Side-chain changes in a minibinder against a Marinomonas response regulator receiver protein

The target was a response regulator receiver protein from Marinomonas, possibly a single domain of it.

Target sequence: MRSKPIAHVVEEFFQATTQKKSTINDVLKHYVEKYGENNSIELKKARHAIYLKIHRLVKSGVLVVASKSGKSTHYAKAKILEENKKQKNIPTTVVMSEKEMLFKRKAELEYELELCIAEAQGYEEMKSILPTQLNLLISKKSEAKKRAITLNGLLTSTQTILHALS

Starting binder sequence: SGNEFKRRLAALKRRHRRDIARLRRELRAAEARGGGARAEQRKLRRMIKQIKKDFVVWKARVERIIRVFDN

Co-folded model of the target and the binder:
Amino acid sequence: MRSKPIAHVVEEFFQATTQKKSTINDVLKHYVEKYGENNSIELKKARHAIYLKIHRLVKSGVLVVASKSGKSTHYAKAKILEENKKQKNIPTTVVMSEKEMLFKRKAELEYELELCIAEAQGYEEMKSILPTQLNLLISKKSEAKKRAITLNGLLTSTQTILHALS
Amino acid sequence: SGNEFKRRLAALKRRHRRDIARLRRELRAAEARGGGARAEQRKLRRMIKQIKKDFVVWKARVERIIRVFDN
């Protein structure tokens, strides 16, 4: 199965949307429009992944639950709700808090580390397919290990600051 | 080179223990101050819960990295 970047789709939707509040189905519709997925099993998996990402964004303060009516939950960007409550002036900027920026940085680093691990696993699997290329595969896996060390260190510093700001 | 992530795992465990111990001391101090520190008590309990949750994820990731790169 091809991997699809649900986290990116959710973030892209809420950054681009003109709706004041949106549901999970609105985000799923955007995903379908972007990737053309028609398989009902894959759509159910995608919907669940979207829900999990939205839940994380609510916990981090990037999104808020704008309304909850029976079976439907509506989500909105926290900055838009604050602006609507307090001022009618045109907002001059969209400001991410330092905590929101660090959560985004953490997610990006986690994604890069997962790619690095998958790359290393790919080189390991190729050893049985390409025995004449064993030295090349070992070298490439070693390069991936060095990147993983760097990424793990960057994640450590990011998480340390997040805990300090909590 | 094969031991780098094992050393990082050990260091992570030591740091986690220190962070939890520090926050528990702060929580006990906030509890001793009583009702005027209830918001601080709630914040510290949330921090401890989140740090424990993050540690589980972090430990599992490093163990997976060890399996991929050292085995």

Every structure and every effect on binding described here was computed from models of the complex, and none was measured.

1. The first change to the starting binder, F69->K, decreased predicted affinity sharply. F69, near the end of the binder's second helix, had rested against the target's A120, A144, K145 and A148, whereas the lysine variant could not be placed reliably on the target. Three alanines and a lysine stem make a largely nonpolar surface, probably a poor home for another positive charge. The starting sequence remained the working design.

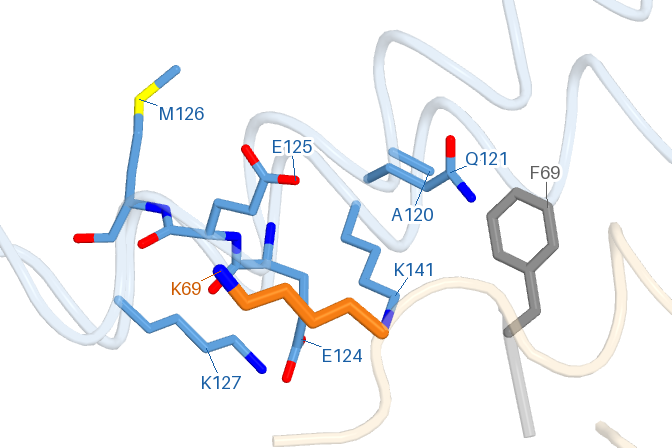
F69->K laid onto the earlier design's pose near target A120, Q121, E124 and K141, with the old side chain gray, the new one orange and target residues blue. Only one of the repeated predictions is pictured each time, with dashes for its possible hydrogen bonds; the discussion ignores those that don't recur across predictions.

2. With I51->T, in the second helix, computed binding went down. The isoleucine had leaned on the target's H163, and the model found no dependable arrangement for the threonine variant. A smaller, more polar side chain may have covered too little of the histidine ring. The change was dropped.

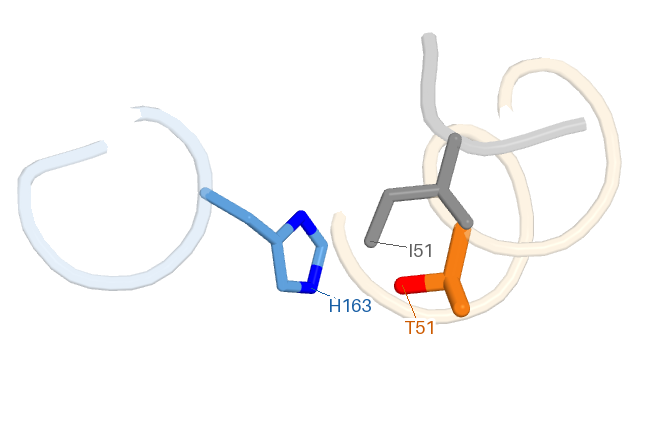
I51->T beside target H163.

3. The F69->Y design was predicted to bind far worse, and its position on the target was uncertain. Tyrosine kept the ring that had met the target's A120, A144, K145 and A148, adding only a hydroxyl. The result suggested that this patch had either no room or no hydrogen-bond partner for that group.

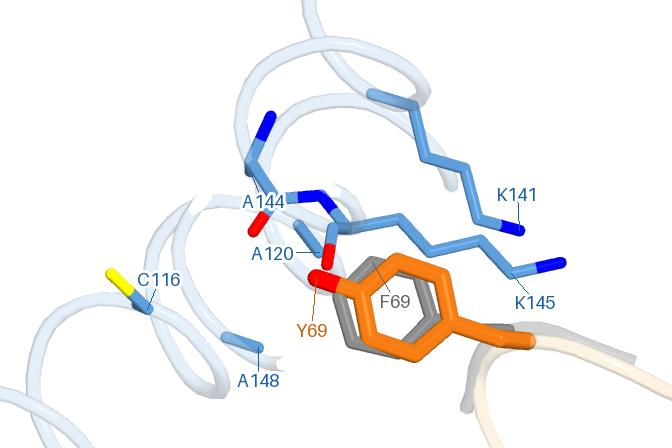
F69->Y among target A120, K141, A144, K145 and A148.

4. In the binder's first helix, E4->I left predicted affinity about where it was. Glutamate and isoleucine both lay against the target's I149, so the more hydrophobic residue reached no new partner. The carbon stem of glutamate apparently served well enough, and E4 stayed.

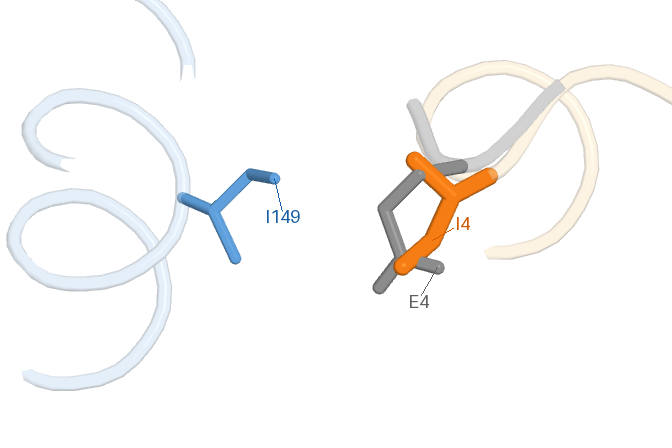
E4->I next to target I149.

5. R64->D was expected to reduce affinity. From the second helix, R64 had formed a salt bridge with the target's E114. The aspartate variant gave no trustworthy complex, but a likely explanation was that reversing the charge turned an attraction into a repulsion. The arginine was retained.

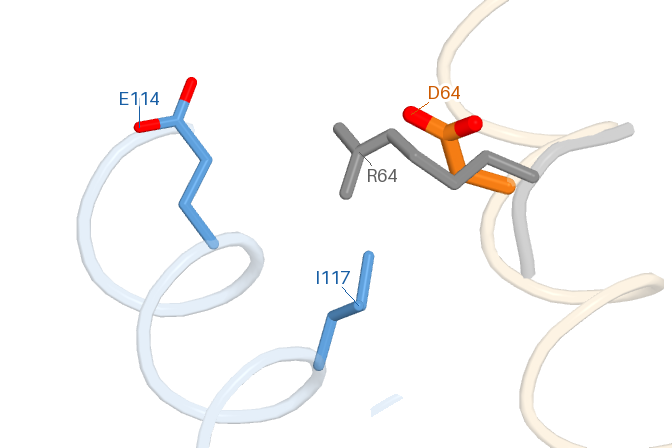
R64->D with target E114 and I117.

6. Predicted affinity decreased with D54->L, also in the second helix. The aspartate had made a salt bridge with the target's K106 and hydrogen bonds with its Q159 and H163. A leucine side chain can supply neither kind of bond, which may be why no clear binding mode emerged. D54 was kept.

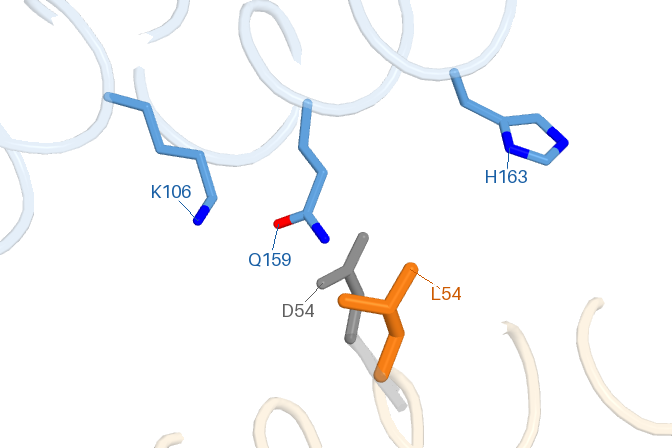
D54->L facing target K106, Q159 and H163.

7. The W58->Y design was predicted to bind about as well as the working design. In the second helix, tryptophan had covered the target's N152, L155 and T156. Tyrosine instead hydrogen-bonded to N152, while the binder's R64 picked up a contact with target I117. These gains perhaps balanced the lost packing, and the change was not carried forward.

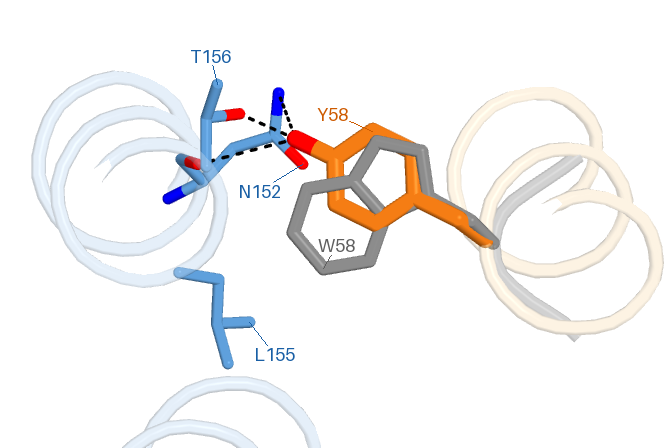
W58->Y alongside target N152, L155 and T156.

8. After K43->Q, computed binding was essentially unchanged. This second-helix lysine had only grazed S166, in a loop at the target's end, and glutamine formed a hydrogen bond to that residue's backbone. Bonds at the rim of an interface compete with water, so this one may have been worth little. K43 stayed.

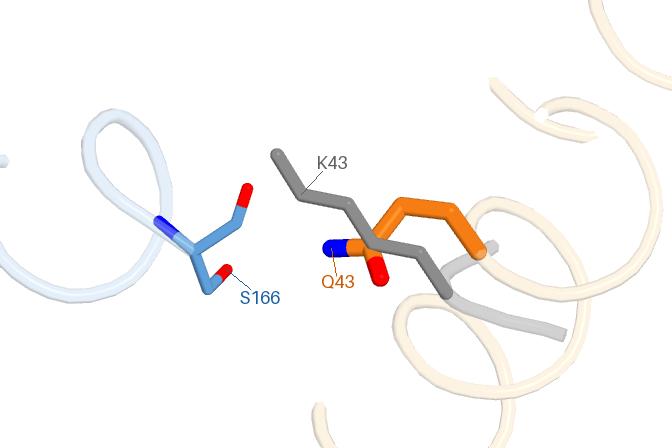
K43->Q near target S166.

9. Together, S1->Y and F69->L sent computed binding steeply down. S1, in the binder's opening loop, had made a backbone hydrogen bond with target K145, and F69 had occupied the neighboring alanine patch. The variant had no reliable placement. Leucine may have filled the patch less well than a flat ring, but neither change was tested alone, and both were discarded.

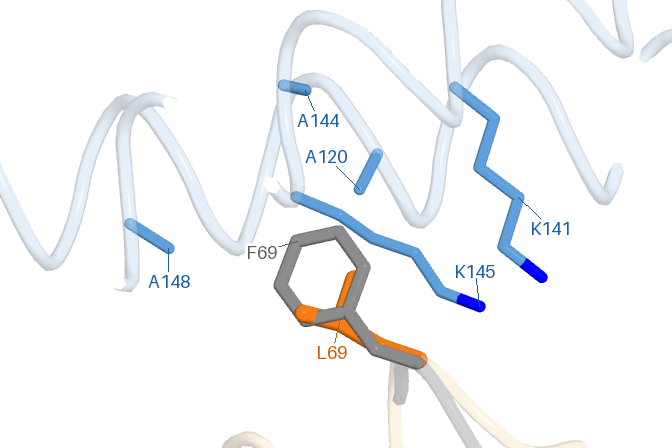
F69->L with target A120, K141, A144, K145 and A148.

10. Combining D54->F with R61->A was expected to reduce affinity greatly. The first removed the carboxylate that had bonded to target K106, Q159 and H163. The second removed a second-helix arginine that had lain along target E110 and L113 and paired with the charge of E110. The resulting complex was too uncertain to interpret, though losing both sets of polar contacts was a plausible cause.

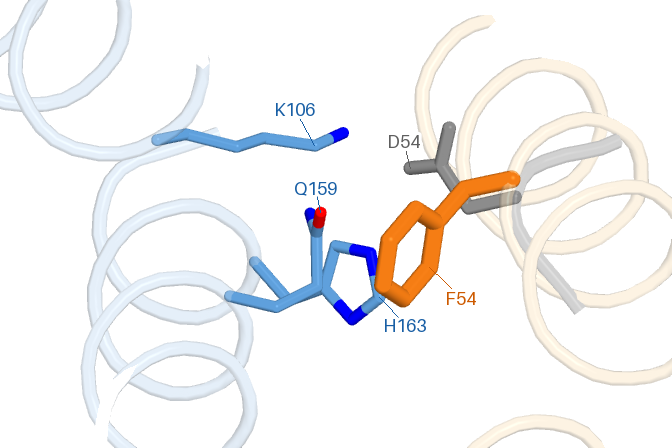
D54->F laid onto the earlier design's pose, with target K106, Q159 and H163.

11. A design carrying V68->Y and F69->W was predicted to bind much worse. Near the end of the second helix, V68 had touched target Q121 and made a backbone hydrogen bond to K141, right beside the F69 site. The model could not settle on a position for the variant. Two bulkier neighbors may have crowded this region, although their effects could not be separated. Neither was kept.

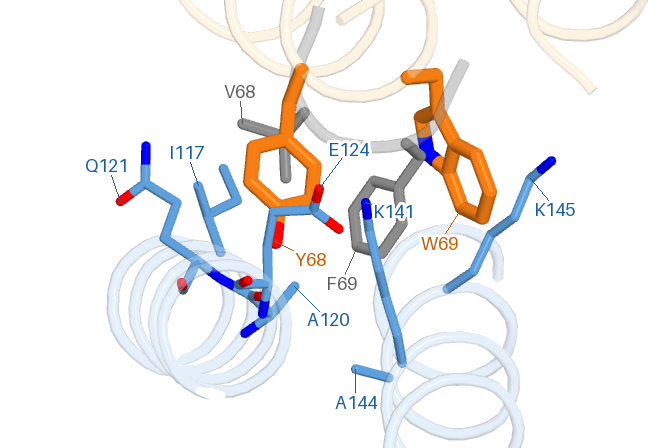
V68->Y and F69->W laid onto the earlier design's pose, near target I117, A120, Q121, K141 and A144.

12. With I51->R, predicted affinity increased. Arginine preserved the packing against target H163 and added a hydrogen bond to that residue's backbone; elsewhere, the binder's R61 gained contact with target L155. A long side chain could apparently both cover the histidine and reach a polar partner. This variant became the working design.

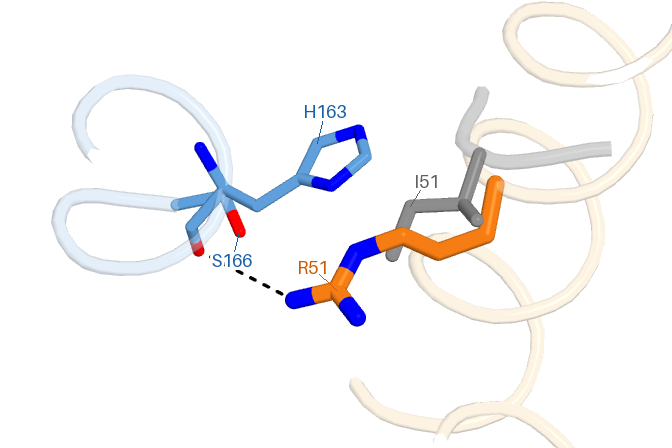
I51->R beside target H163 and S166.

13. Computed binding went down when F5->Y was added to the new working design. The first-helix phenylalanine had contacted target K145, A148, I149 and N152, of which tyrosine held only I149. The hydroxyl probably kept the ring from seating as closely, and F5 was retained.

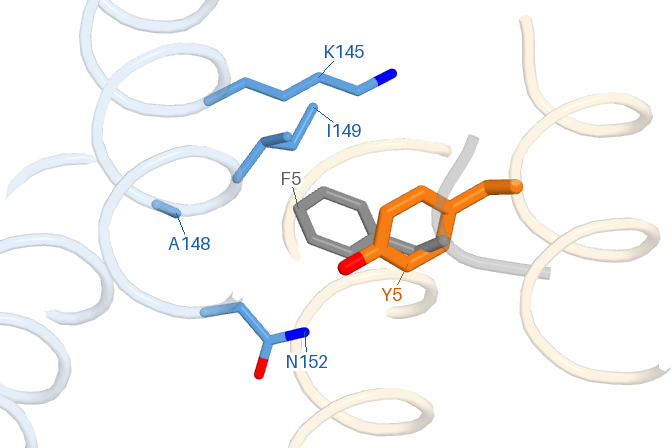
F5->Y with target K145, A148, I149 and N152.

14. G2->Y, in the opening loop, made no appreciable difference to predicted affinity. Glycine had hardly reached target K145, whereas tyrosine lay against it. The binder's L12 and W58 gained interactions with target T156, and its D54 gained packing against Q159. However, binder F5 lost target K145 and A148, and binder V68 lost Q121. The ring seemed to redistribute contacts without net benefit, so G2 stayed.

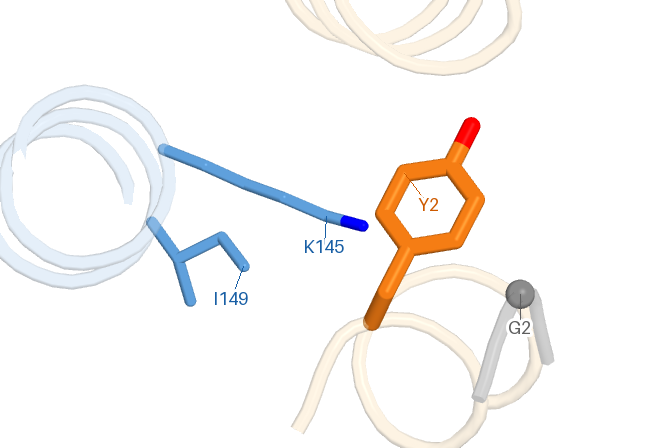
G2->Y near target K145 and I149, with the old binder laid onto the new pose.

15. Computed binding held steady with R15->N. In the working design, this first-helix arginine only brushed target T156 and T160. Asparagine made no consistent contact, and the binder's R61 lost touch with target L155. Position 15 appeared to contribute little, and the change was not adopted.

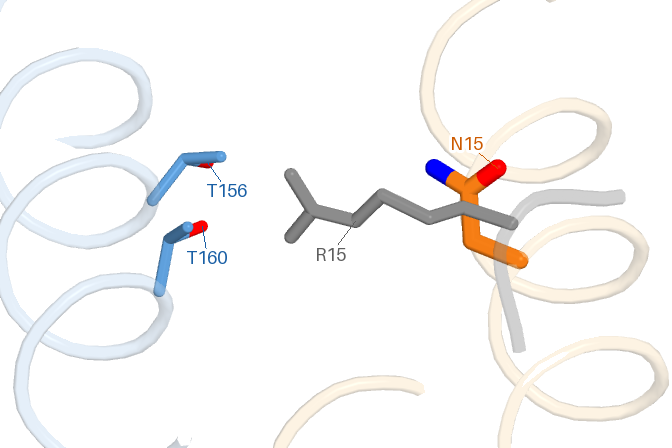
R15->N opposite target T156 and T160.

16. The pair R51->F and I65->L was expected to enhance affinity greatly. Phenylalanine gave up the hydrogen bond to the backbone of target H163 but still packed against that residue. Leucine, farther along the second helix, met target L113 and I117 as isoleucine had. Binder R61 lost its contact with L155, and binder V68 with Q121, so the contacts alone did not explain the gain. An aromatic ring may have suited the histidine, and leucine generally favors helices more than isoleucine does, but neither could be credited separately. Both entered the working design.

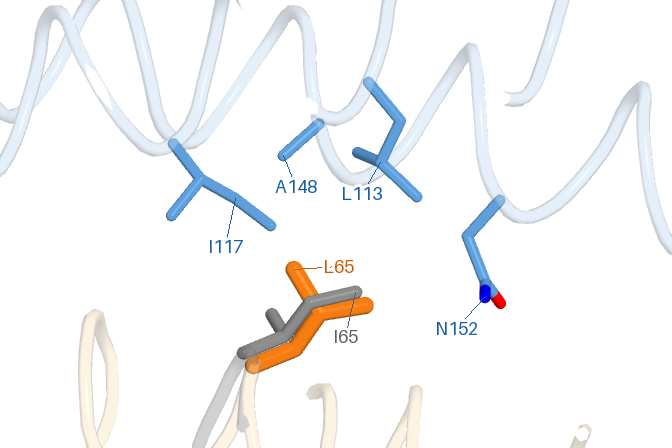
I65->L among target L113, I117, A148 and N152.

17. Predicted affinity decreased steeply with W58->I and V68->H. Tryptophan had spanned target L155, T156 and Q159, while isoleucine reached only Q159. Histidine kept the backbone hydrogen bond to target K141 and added packing against I117 and Q121. Meanwhile, binder R61 traded its salt bridge and packing with target E110 for contacts with N152 and L155, and binder F69 lost K141. These indirect losses may have outweighed the additions, though the responsible change was not isolated. Both were set aside.

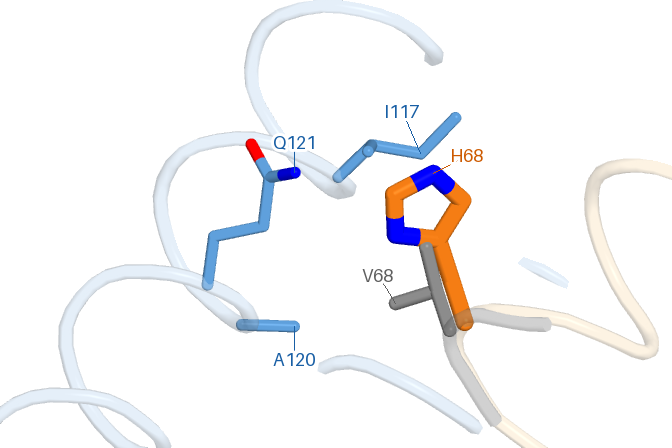
V68->H with target I117, A120 and Q121.

18. With W58->E, computed binding went up. Glutamate kept only target Q159 among the tryptophan's partners, just as isoleucine had. Binder R61 gained packing against target L155 and lost it against E110, but this time the salt bridge survived. The contacts offered no clear reason for the gain; a flexible, polar residue may simply have suited the partly polar surroundings. The change was carried forward.

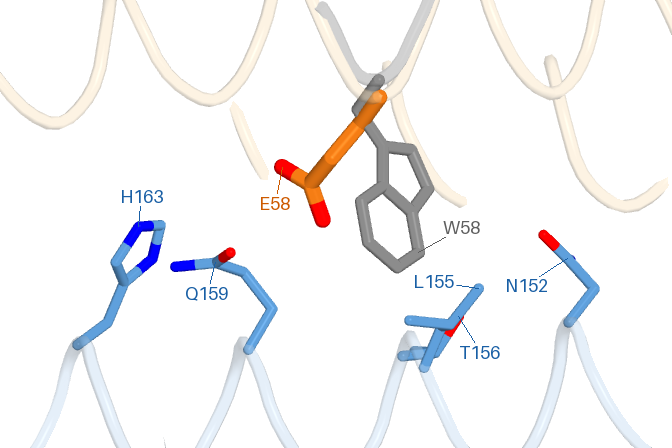
W58->E near target N152, L155, T156, Q159 and H163.

The best design overall differed from the start by I51->F, W58->E and I65->L. It was predicted to bind far better than the starting binder, and its interface was modelled with confidence.

Final binder sequence: SGNEFKRRLAALKRRHRRDIARLRRELRAAEARGGGARAEQRKLRRMIKQFKKDFVVEKARVERLIRVFDN

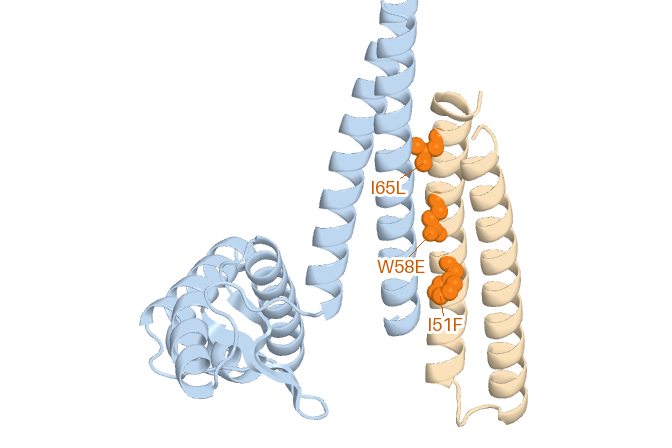
The whole final complex, with the target pale blue, the binder pale orange and the side chains that differ from the start as orange spheres.

Against this target, the predictions favored a binder whose second helix carried most of the interface, with well-fitted nonpolar side chains at a few sites. The clearest preference was for phenylalanine at binder position 69, on the patch around target A120, A144 and A148: every design that replaced it fared far worse. In the first helix, F5 was preferred against target K145, A148 and I149, and even tyrosine was unfavorable at both positions. At binder position 51, larger side chains suited target H163, with arginine ahead of isoleucine and threonine behind it. Phenylalanine there did best, in combination with L65 against target L113 and I117.

The predictions also favored matched polar partners: binder D54 with target Q159 and H163, R64 with E114, and probably R61 with E110. Binder D70 paired with target K145 but was never varied. Position 58 did not need a large ring and did best with glutamate, while the changes tried at positions 2, 4, 15 and 43 mattered little. For predicted affinity, the things to avoid were added polarity at F5, any tested substitute for F69, a negative charge facing target E114, and a hydrophobic residue in place of D54.